# Nanobody substitutions at the surface of a DUF2087 protein

An arginine set on a strand, close to a glutamate in the preceding loop, distinguishes this site on a DUF2087 domain-containing protein from Bacillales. All structures and binding effects here are computed, and none has been tested experimentally.

Target sequence: MKSSTNEAYKASVINNFMTREGRLRHIPAQYKKKLVILEHLVEQLEEGRVYPEKEINAYIQTYHEDFATIRREFIIHEYMSRDREMYVRNPRERWTKWEEV

Starting nanobody: QVQLQESGGGLVQPGGSLRLSCAASGFLSDDDTMSWVRQAPGEGREWVSVISGDGDTTYYVDSVKGRFTIARDNVKNTLYLLMDSLKSDDTAVYYCAKDRLRSRGKIDRYWGQGTQVTVSS

Modelled complex:
Amino acid sequence: MKSSTNEAYKASVINNFMTREGRLRHIPAQYKKKLVILEHLVEQLEEGRVYPEKEINAYIQTYHEDFATIRREFIIHEYMSRDREMYVRNPRERWTKWEEV
Amino acid sequence: QVQLQESGGGLVQPGGSLRLSCAASGFLSDDDTMSWVRQAPGEGREWVSVISGDGDTTYYVDSVKGRFTIARDNVKNTLYLLMDSLKSDDTAVYYCAKDRLRSRGKIDRYWGQGTQVTVSS
């Protein structure tokens, strides 16, 4: 089934790029793997809640020091939207889907 | 365990003013994001205003910009919402919320019990 194959791929990517302590080793260079990781990082954020930029920076920093790169990637791939210093998580329908890459 | 208690709600005529308070039973950290969230009858929750832990960054939903002011007092561990030029559309239960970032993206949220604001002739 497509679902179980996708789950296995996702688990493999997460296992390879996340430490045992839950930090990100580095941003994947391969596009599909990068999207898996970005989705993993963004999914605990709450749709409908507005996040000040400093809060999003701190949230990303619990995973990885390069918060500016990851924050920008969230915008590029439609996981989040930005208005000035305020960020919202987009509905999943808008996300660039790693399963479709 | 931190508890949040809102006060200052009530019945007010259009054009009136109210000051909502949210008292925390424990210490408010510079890392705690504080919010005012309202829910009107028949509607979902709306984030009205958000203030960053250090107080430097504030957000207001478009419908309240220029009329509402969020502030926090770290000495009194209290969050405020100053509401001016109130309109019937502002009628709702107003909740205080505290978000504390934990490790690995976890955010713990604490809610107050809410205070009713009613704007009516």

Numbering is sequential along each chain and follows no antibody scheme. Target Arg49 and Glu46 initially pair with binder Asp99 and Arg109, both in CDR3, the third binding loop. CDR3 also covers the target helix bearing Glu55, Tyr59, Thr62 and Tyr63. Substituted residues always belong to the binder.

## Trial 1. Val50→Ile/Asp99→Ser

Val50 in CDR2 rests against target Pro52, while Asp99 forms a salt bridge with target Arg49 but lies near the like-charged Glu55. The predicted effect of the substitutions is reduced target engagement, so the starting design stays. Ile50 adds contact with target Val50, and Ser99 hydrogen-bonds to Arg49. Losing the charge pair may outweigh the added packing.

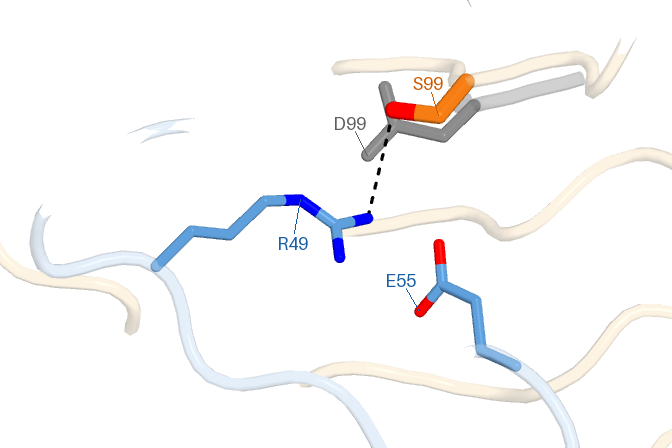
Asp99→Ser near target Arg49 and Glu55, with the old side chain gray, the new one orange and target residues blue. Throughout, dashed lines are the polar contacts of just the one model drawn; the text follows the consensus of the predictions, so the two can differ.

## Trial 2. Thr33→Ile/Asp99→Ser

Thr33 in CDR1 hydrogen-bonds to target Glu55, and Asp99 pairs with target Arg49. For this variant, modeled binding deteriorates sharply, and it is dropped. No reliable binding geometry emerges. Removing a hydroxyl and a charge together may cost too much polar contact.

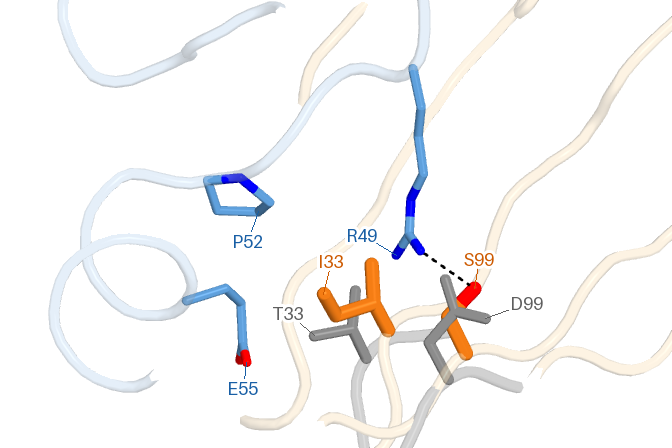
Thr33→Ile/Asp99→Ser with target Arg49, Pro52 and Glu55.

## Trial 3. Thr57→Ile/Leu101→Val

Thr57 in CDR2 touches target Met86, and Leu101 in CDR3 lies across target Ala58, Tyr59 and Thr62. As a result of the pair, predicted affinity falls steeply, and neither is kept. The binder cannot be placed with confidence. Valine may be too short for the helix contact, or isoleucine too bulky at position 57.

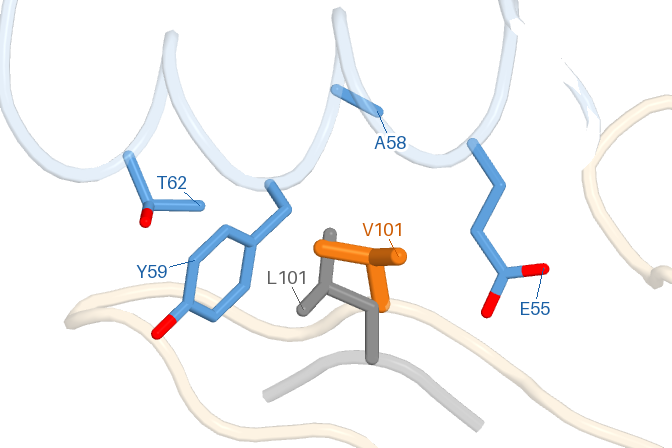
Leu101→Val with target Glu55, Ala58, Tyr59 and Thr62.

## Trial 4. Thr57→Ser/Ile107→Asp

Thr57 contacts target Met86, and Ile107 in CDR3 leans on target Tyr59. Computed engagement improves, making this the best design so far. The binder shifts, with Ser57 hydrogen-bonding to target Glu85 and Asp107 forming a salt bridge with target Arg49. These bonds may offset both Asp107's proximity to target Glu46 and a lost bridge between binder Asp54 and target Lys54, though neither substitution can be credited alone.

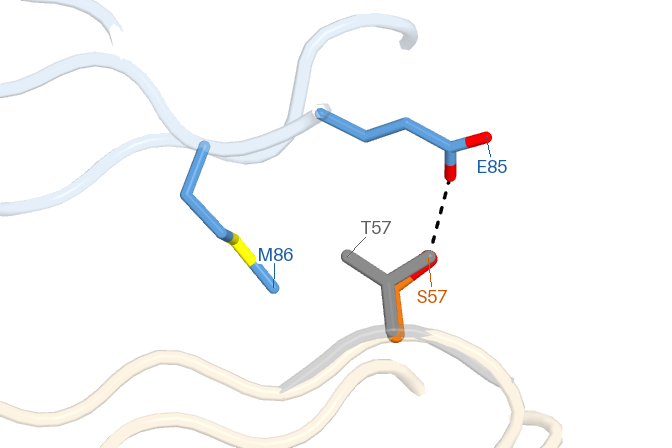
Thr57→Ser with target Glu85 and Met86, the old binder overlaid on the new pose.

## Trial 5. Arg104→Gly/Asp107→Ser

Arg104 in CDR3 hydrogen-bonds to the target backbone at Glu21 and Thr62 and lies against Gly22, Thr62 and Tyr63. Asp107 pairs with target Arg49. Binding of this variant is expected to deteriorate, and it is set aside. Gly104 only grazes Thr62, and Ser107 offers Arg49 a hydrogen bond in place of a salt bridge. Either loss could be responsible.

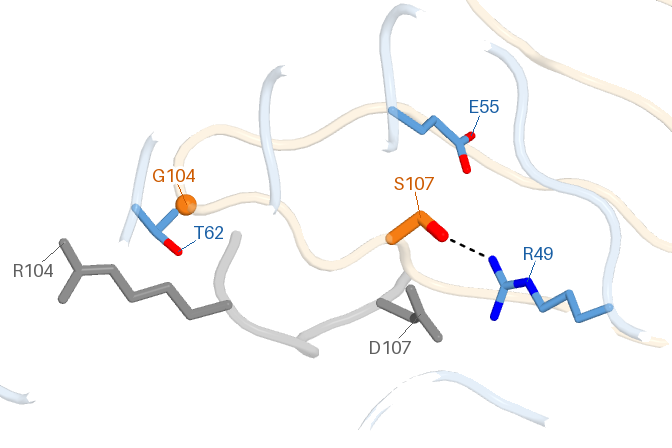
Arg104→Gly/Asp107→Ser with target Arg49, Glu55 and Thr62, the old binder overlaid on the new pose.

## Trial 6. Arg104→Leu/Gly105→Gln

Arg104 spans the target's Glu21 loop and helix, while its neighbor Gly105 brushes target Gln44 and Tyr59. With these substitutions, predicted affinity decreases, so the trial 4 design stands. Leu104 settles against Gln44, Gln105 finds no lasting partner, and binder Asp107 loses its salt bridge. Leucine's side chain cannot replace arginine's hydrogen bonds, which probably contributes.

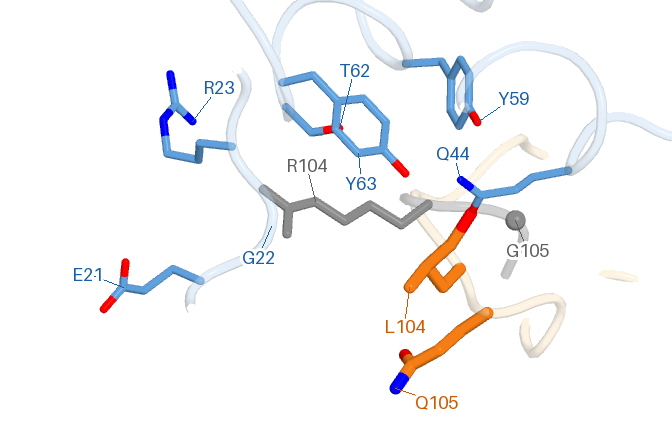
Arg104→Leu/Gly105→Gln with target Glu21, Gly22, Gln44, Tyr59 and Thr62.

## Trial 7. Asp99→Glu/Arg100→Ala

Asp99 now simply rests against target Arg49, and Arg100 in CDR3 skims target Arg49 and Glu55. Modeled engagement is comparable to that of the best design so far, which is retained. Glu99 preserves the Arg49 contact while approaching the like-charged target Glu46, and Ala100 remains peripheral. The largely unchanged contacts fit the result.

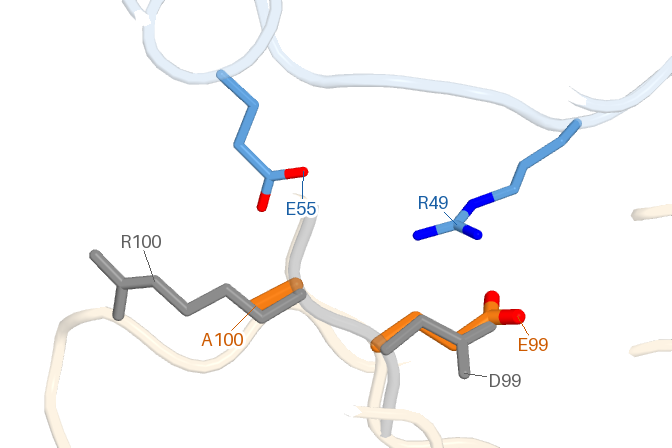
Asp99→Glu/Arg100→Ala with target Arg49 and Glu55.

## Trial 8. Thr33→Ile/Arg104→Val

Thr33 now sits against target Pro52, and Arg104 bonds to the target backbone at Glu21 and Thr62. For this variant, predicted binding deteriorates greatly, and it is discarded. There is no dependable pose to inspect. Valine lacks arginine's reach and hydrogen-bond donors, but Ile33 is also suspect, since both variants carrying it fare very poorly.

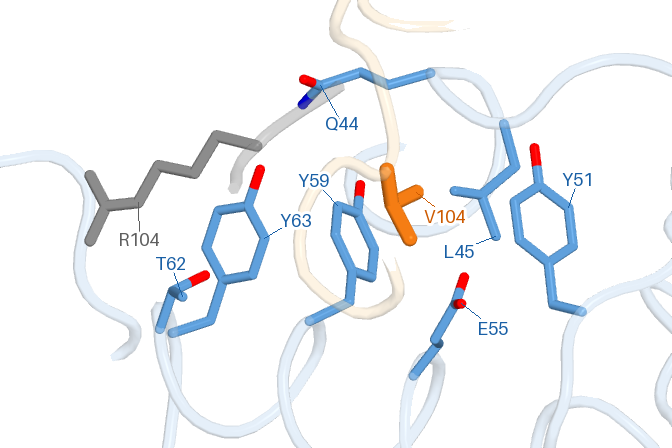
Arg104→Val overlaid on the earlier design's pose, with target Gln44, Tyr59, Thr62 and Tyr63.

## Trial 9. Gly105→Asn

Gly105 makes only glancing contact with target Gln44 and Tyr59. As a result of this substitution, computed affinity increases, and Asn105 is carried forward. It has no stable target contact itself, but binder Arg104 leaves target Glu21 and the like-charged Arg23, bonding to the Gly22 backbone and meeting Tyr59. The benefit may be indirect, with a less flexible residue reshaping the loop.

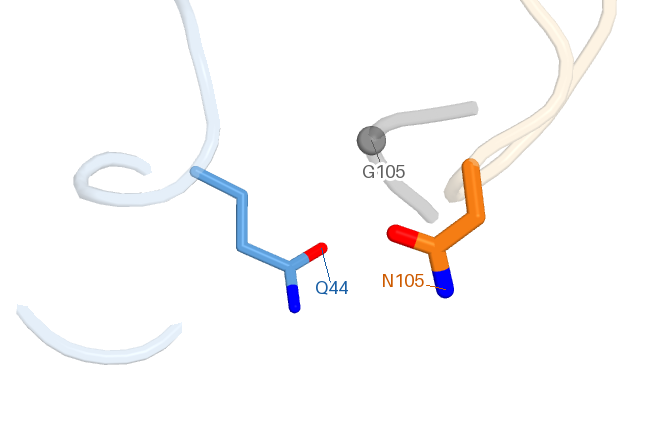
Gly105→Asn with target Gln44.

## Trial 10. Arg104→Lys

Arg104 hydrogen-bonds to target Gly22 and Thr62 and lies against target Tyr59, Thr62 and Tyr63. The predicted effect of lysine is reduced engagement, so arginine stays. Lys104 contacts only target Gln44. Positive charge alone appears insufficient, probably because the site suits arginine's flat guanidinium group and its several donors.

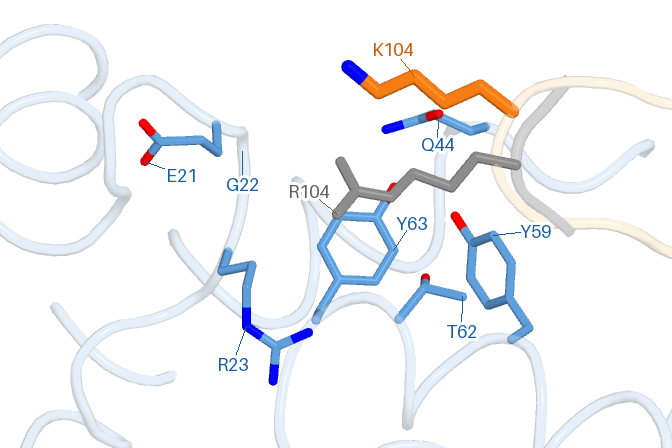
Arg104→Lys with target Gly22, Gln44, Tyr59, Thr62 and Tyr63.

## Trial 11. Ser57→His/Arg100→Asp

Ser57 hydrogen-bonds to target Glu85, while Arg100 lightly touches target Arg49 and Glu55. This variant is expected to bind far more weakly and is not kept. Its placement is uncertain. Histidine may crowd position 57, and although alanine appears tolerated at 100, aspartate there could repel Glu55.

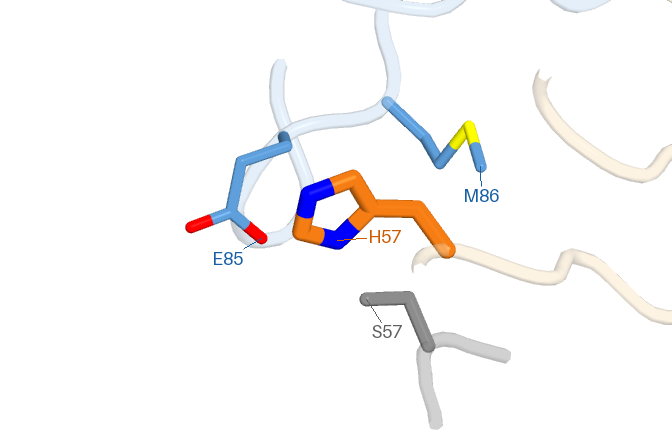
Ser57→His with target Glu85 and Met86.

## Trial 12. Arg109→Trp

Arg109 forms a salt bridge with target Glu46 while lying near the like-charged target Arg49. With tryptophan, modeled affinity drops sharply, and the trial 9 design stands. Trp109 rests on Arg49, but the Glu46 bridge disappears, as does a bond from the binder's Leu101 backbone to target Glu55. These losses apparently outweigh the polar contacts regained by binder Thr33 and Asp99.

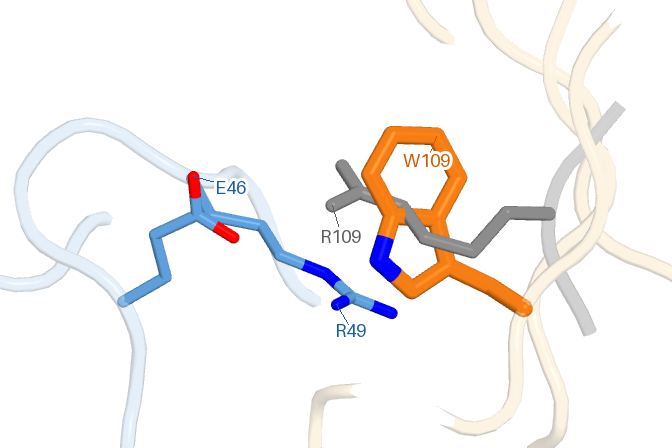
Arg109→Trp with target Glu46 and Arg49.

## Trial 13. Asp30→Glu/Asp99→Glu

Asp30 in CDR1 has no persistent target contact, and Asp99 touches target Arg49. Predicted engagement improves over the best design so far, and both substitutions are adopted. Glu30 remains unengaged and Glu99 stays against Arg49. Elsewhere, binder Arg104 bonds through its backbone to target Gln44, and binder Arg109 gains packing against Arg49. A loop adjustment may be responsible, as the glutamates' own contacts do not explain the gain.

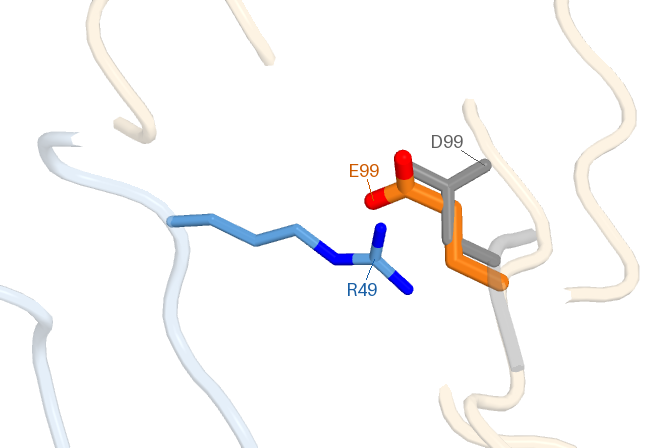
Asp99→Glu with target Arg49.

## Trial 14. Arg104→Asn

Arg104 now links target Gly22, Gln44 and the helix around Thr62. For the asparagine variant, computed binding deteriorates, and arginine is retained. Asn104 scarcely reaches Thr62, suggesting that it is too short to span this site. A new salt bridge between binder Lys65 and target Asp83 does not appear to compensate.

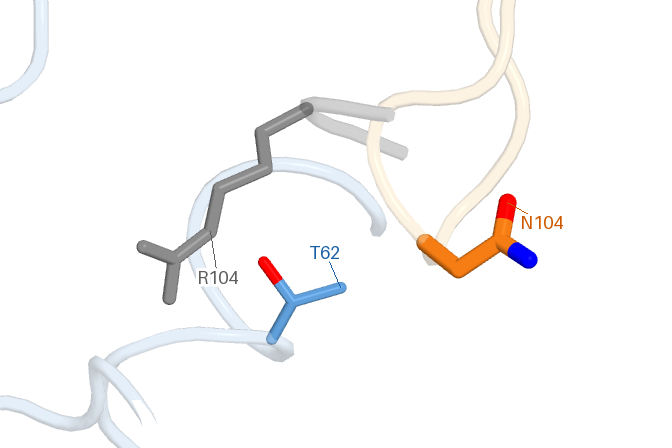
Arg104→Asn with target Thr62, the old binder overlaid on the new pose.

## Trial 15. Thr58→Asn/Asn105→Trp

Thr58 in CDR2 grazes target Arg84, and Asn105 has no regular partner. As a result of the pair, predicted affinity increases, and both are carried forward. The Asn58 backbone hydrogen-bonds to Arg84, and Trp105 lies against target Thr62, although binder Arg104 loses its bond to that threonine's side chain. The broad indole ring may help by covering more of the helix, but this trial does not separate the two contributions.

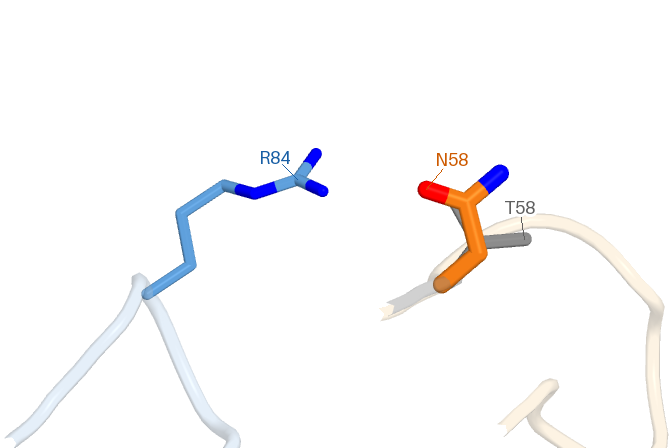
Thr58→Asn with target Arg84.

## Trial 16. Arg104→Ile/Arg109→Lys

Arg104 bonds to the target backbone at Gly22 and Thr62, while Arg109 pairs with target Glu46 and rests on target Arg49. Modeled engagement is reduced, and the trial 15 design stays. Ile104 preserves packing against the helix without the hydrogen bonds, and Lys109 preserves the salt bridge without the Arg49 packing. Each seems to fill only part of arginine's role.

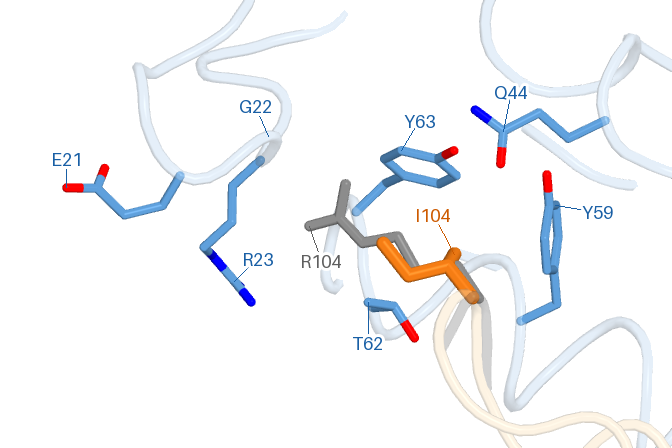
Arg104→Ile with target Gly22, Gln44, Tyr59, Thr62 and Tyr63.

## Trial 17. Asn58→Thr/Arg102→Leu

Asn58 bonds through its backbone to target Arg84, and Arg102 in CDR3 brushes target Ala58. Binding of this variant is expected to remain about the same, and it is not adopted. Thr58 keeps the backbone bond, and Leu102 is as marginal as its predecessor. Asparagine thus seems dispensable, which points tentatively to Trp105 as the source of the trial 15 gain.

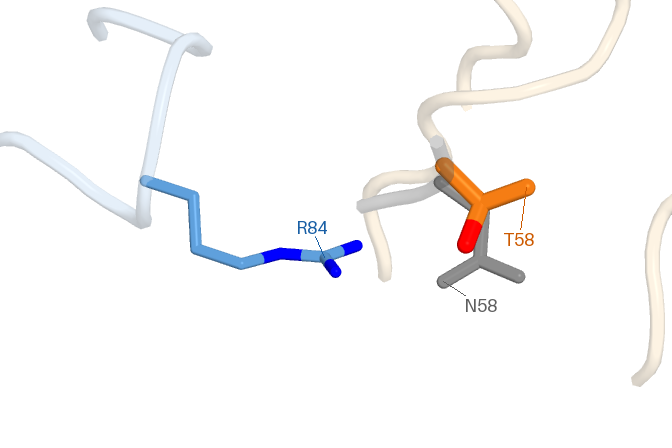
Asn58→Thr with target Arg84.

## What the predictions favor

The best design overall comes from trial 15 and carries Asp30→Glu/Thr57→Ser/Thr58→Asn/Asp99→Glu/Gly105→Trp/Ile107→Asp. It has a confidently modeled interface and is predicted to bind far better than the starting nanobody.

Final sequence: QVQLQESGGGLVQPGGSLRLSCAASGFLSEDDTMSWVRQAPGEGREWVSVISGDGDSNYYVDSVKGRFTIARDNVKNTLYLLMDSLKSDDTAVYYCAKERLRSRWKDDRYWGQGTQVTVSS

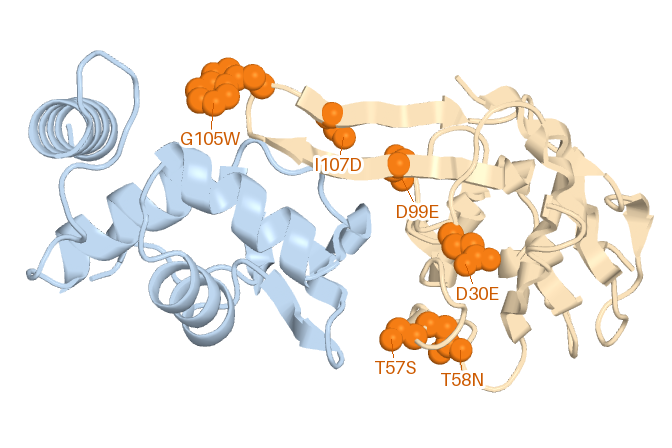
The whole final complex, with the target pale blue, the binder pale orange and side chains that differ from the start as orange spheres.

The predictions favor a CDR3 that complements both charges around the target strand, with Asp107 facing target Arg49, an acidic residue at 99 alongside it, and Arg109 facing target Glu46. They also favor arginine at 104, long enough to lie along the helix while bonding to the target backbone at Gly22 and Thr62. Every variant replacing it fares worse, including the single changes to lysine and asparagine.

Around these anchors, binder Leu101 and Trp105 supply nonpolar contact with the helix, while binder Trp47, Val50 and Tyr59 cover the strands around target Val50. The favored design has small hydroxyl side chains at binder positions 33 and 57, whereas 58 and 102 appear more tolerant. The clearest changes to avoid are removing Arg104 and trading the charge at 109 for aromatic bulk. Isoleucine at 33, larger residues at 57, serine at 99, aspartate at 100 and valine at 101 also warrant caution, although each is seen only in combination with another substitution.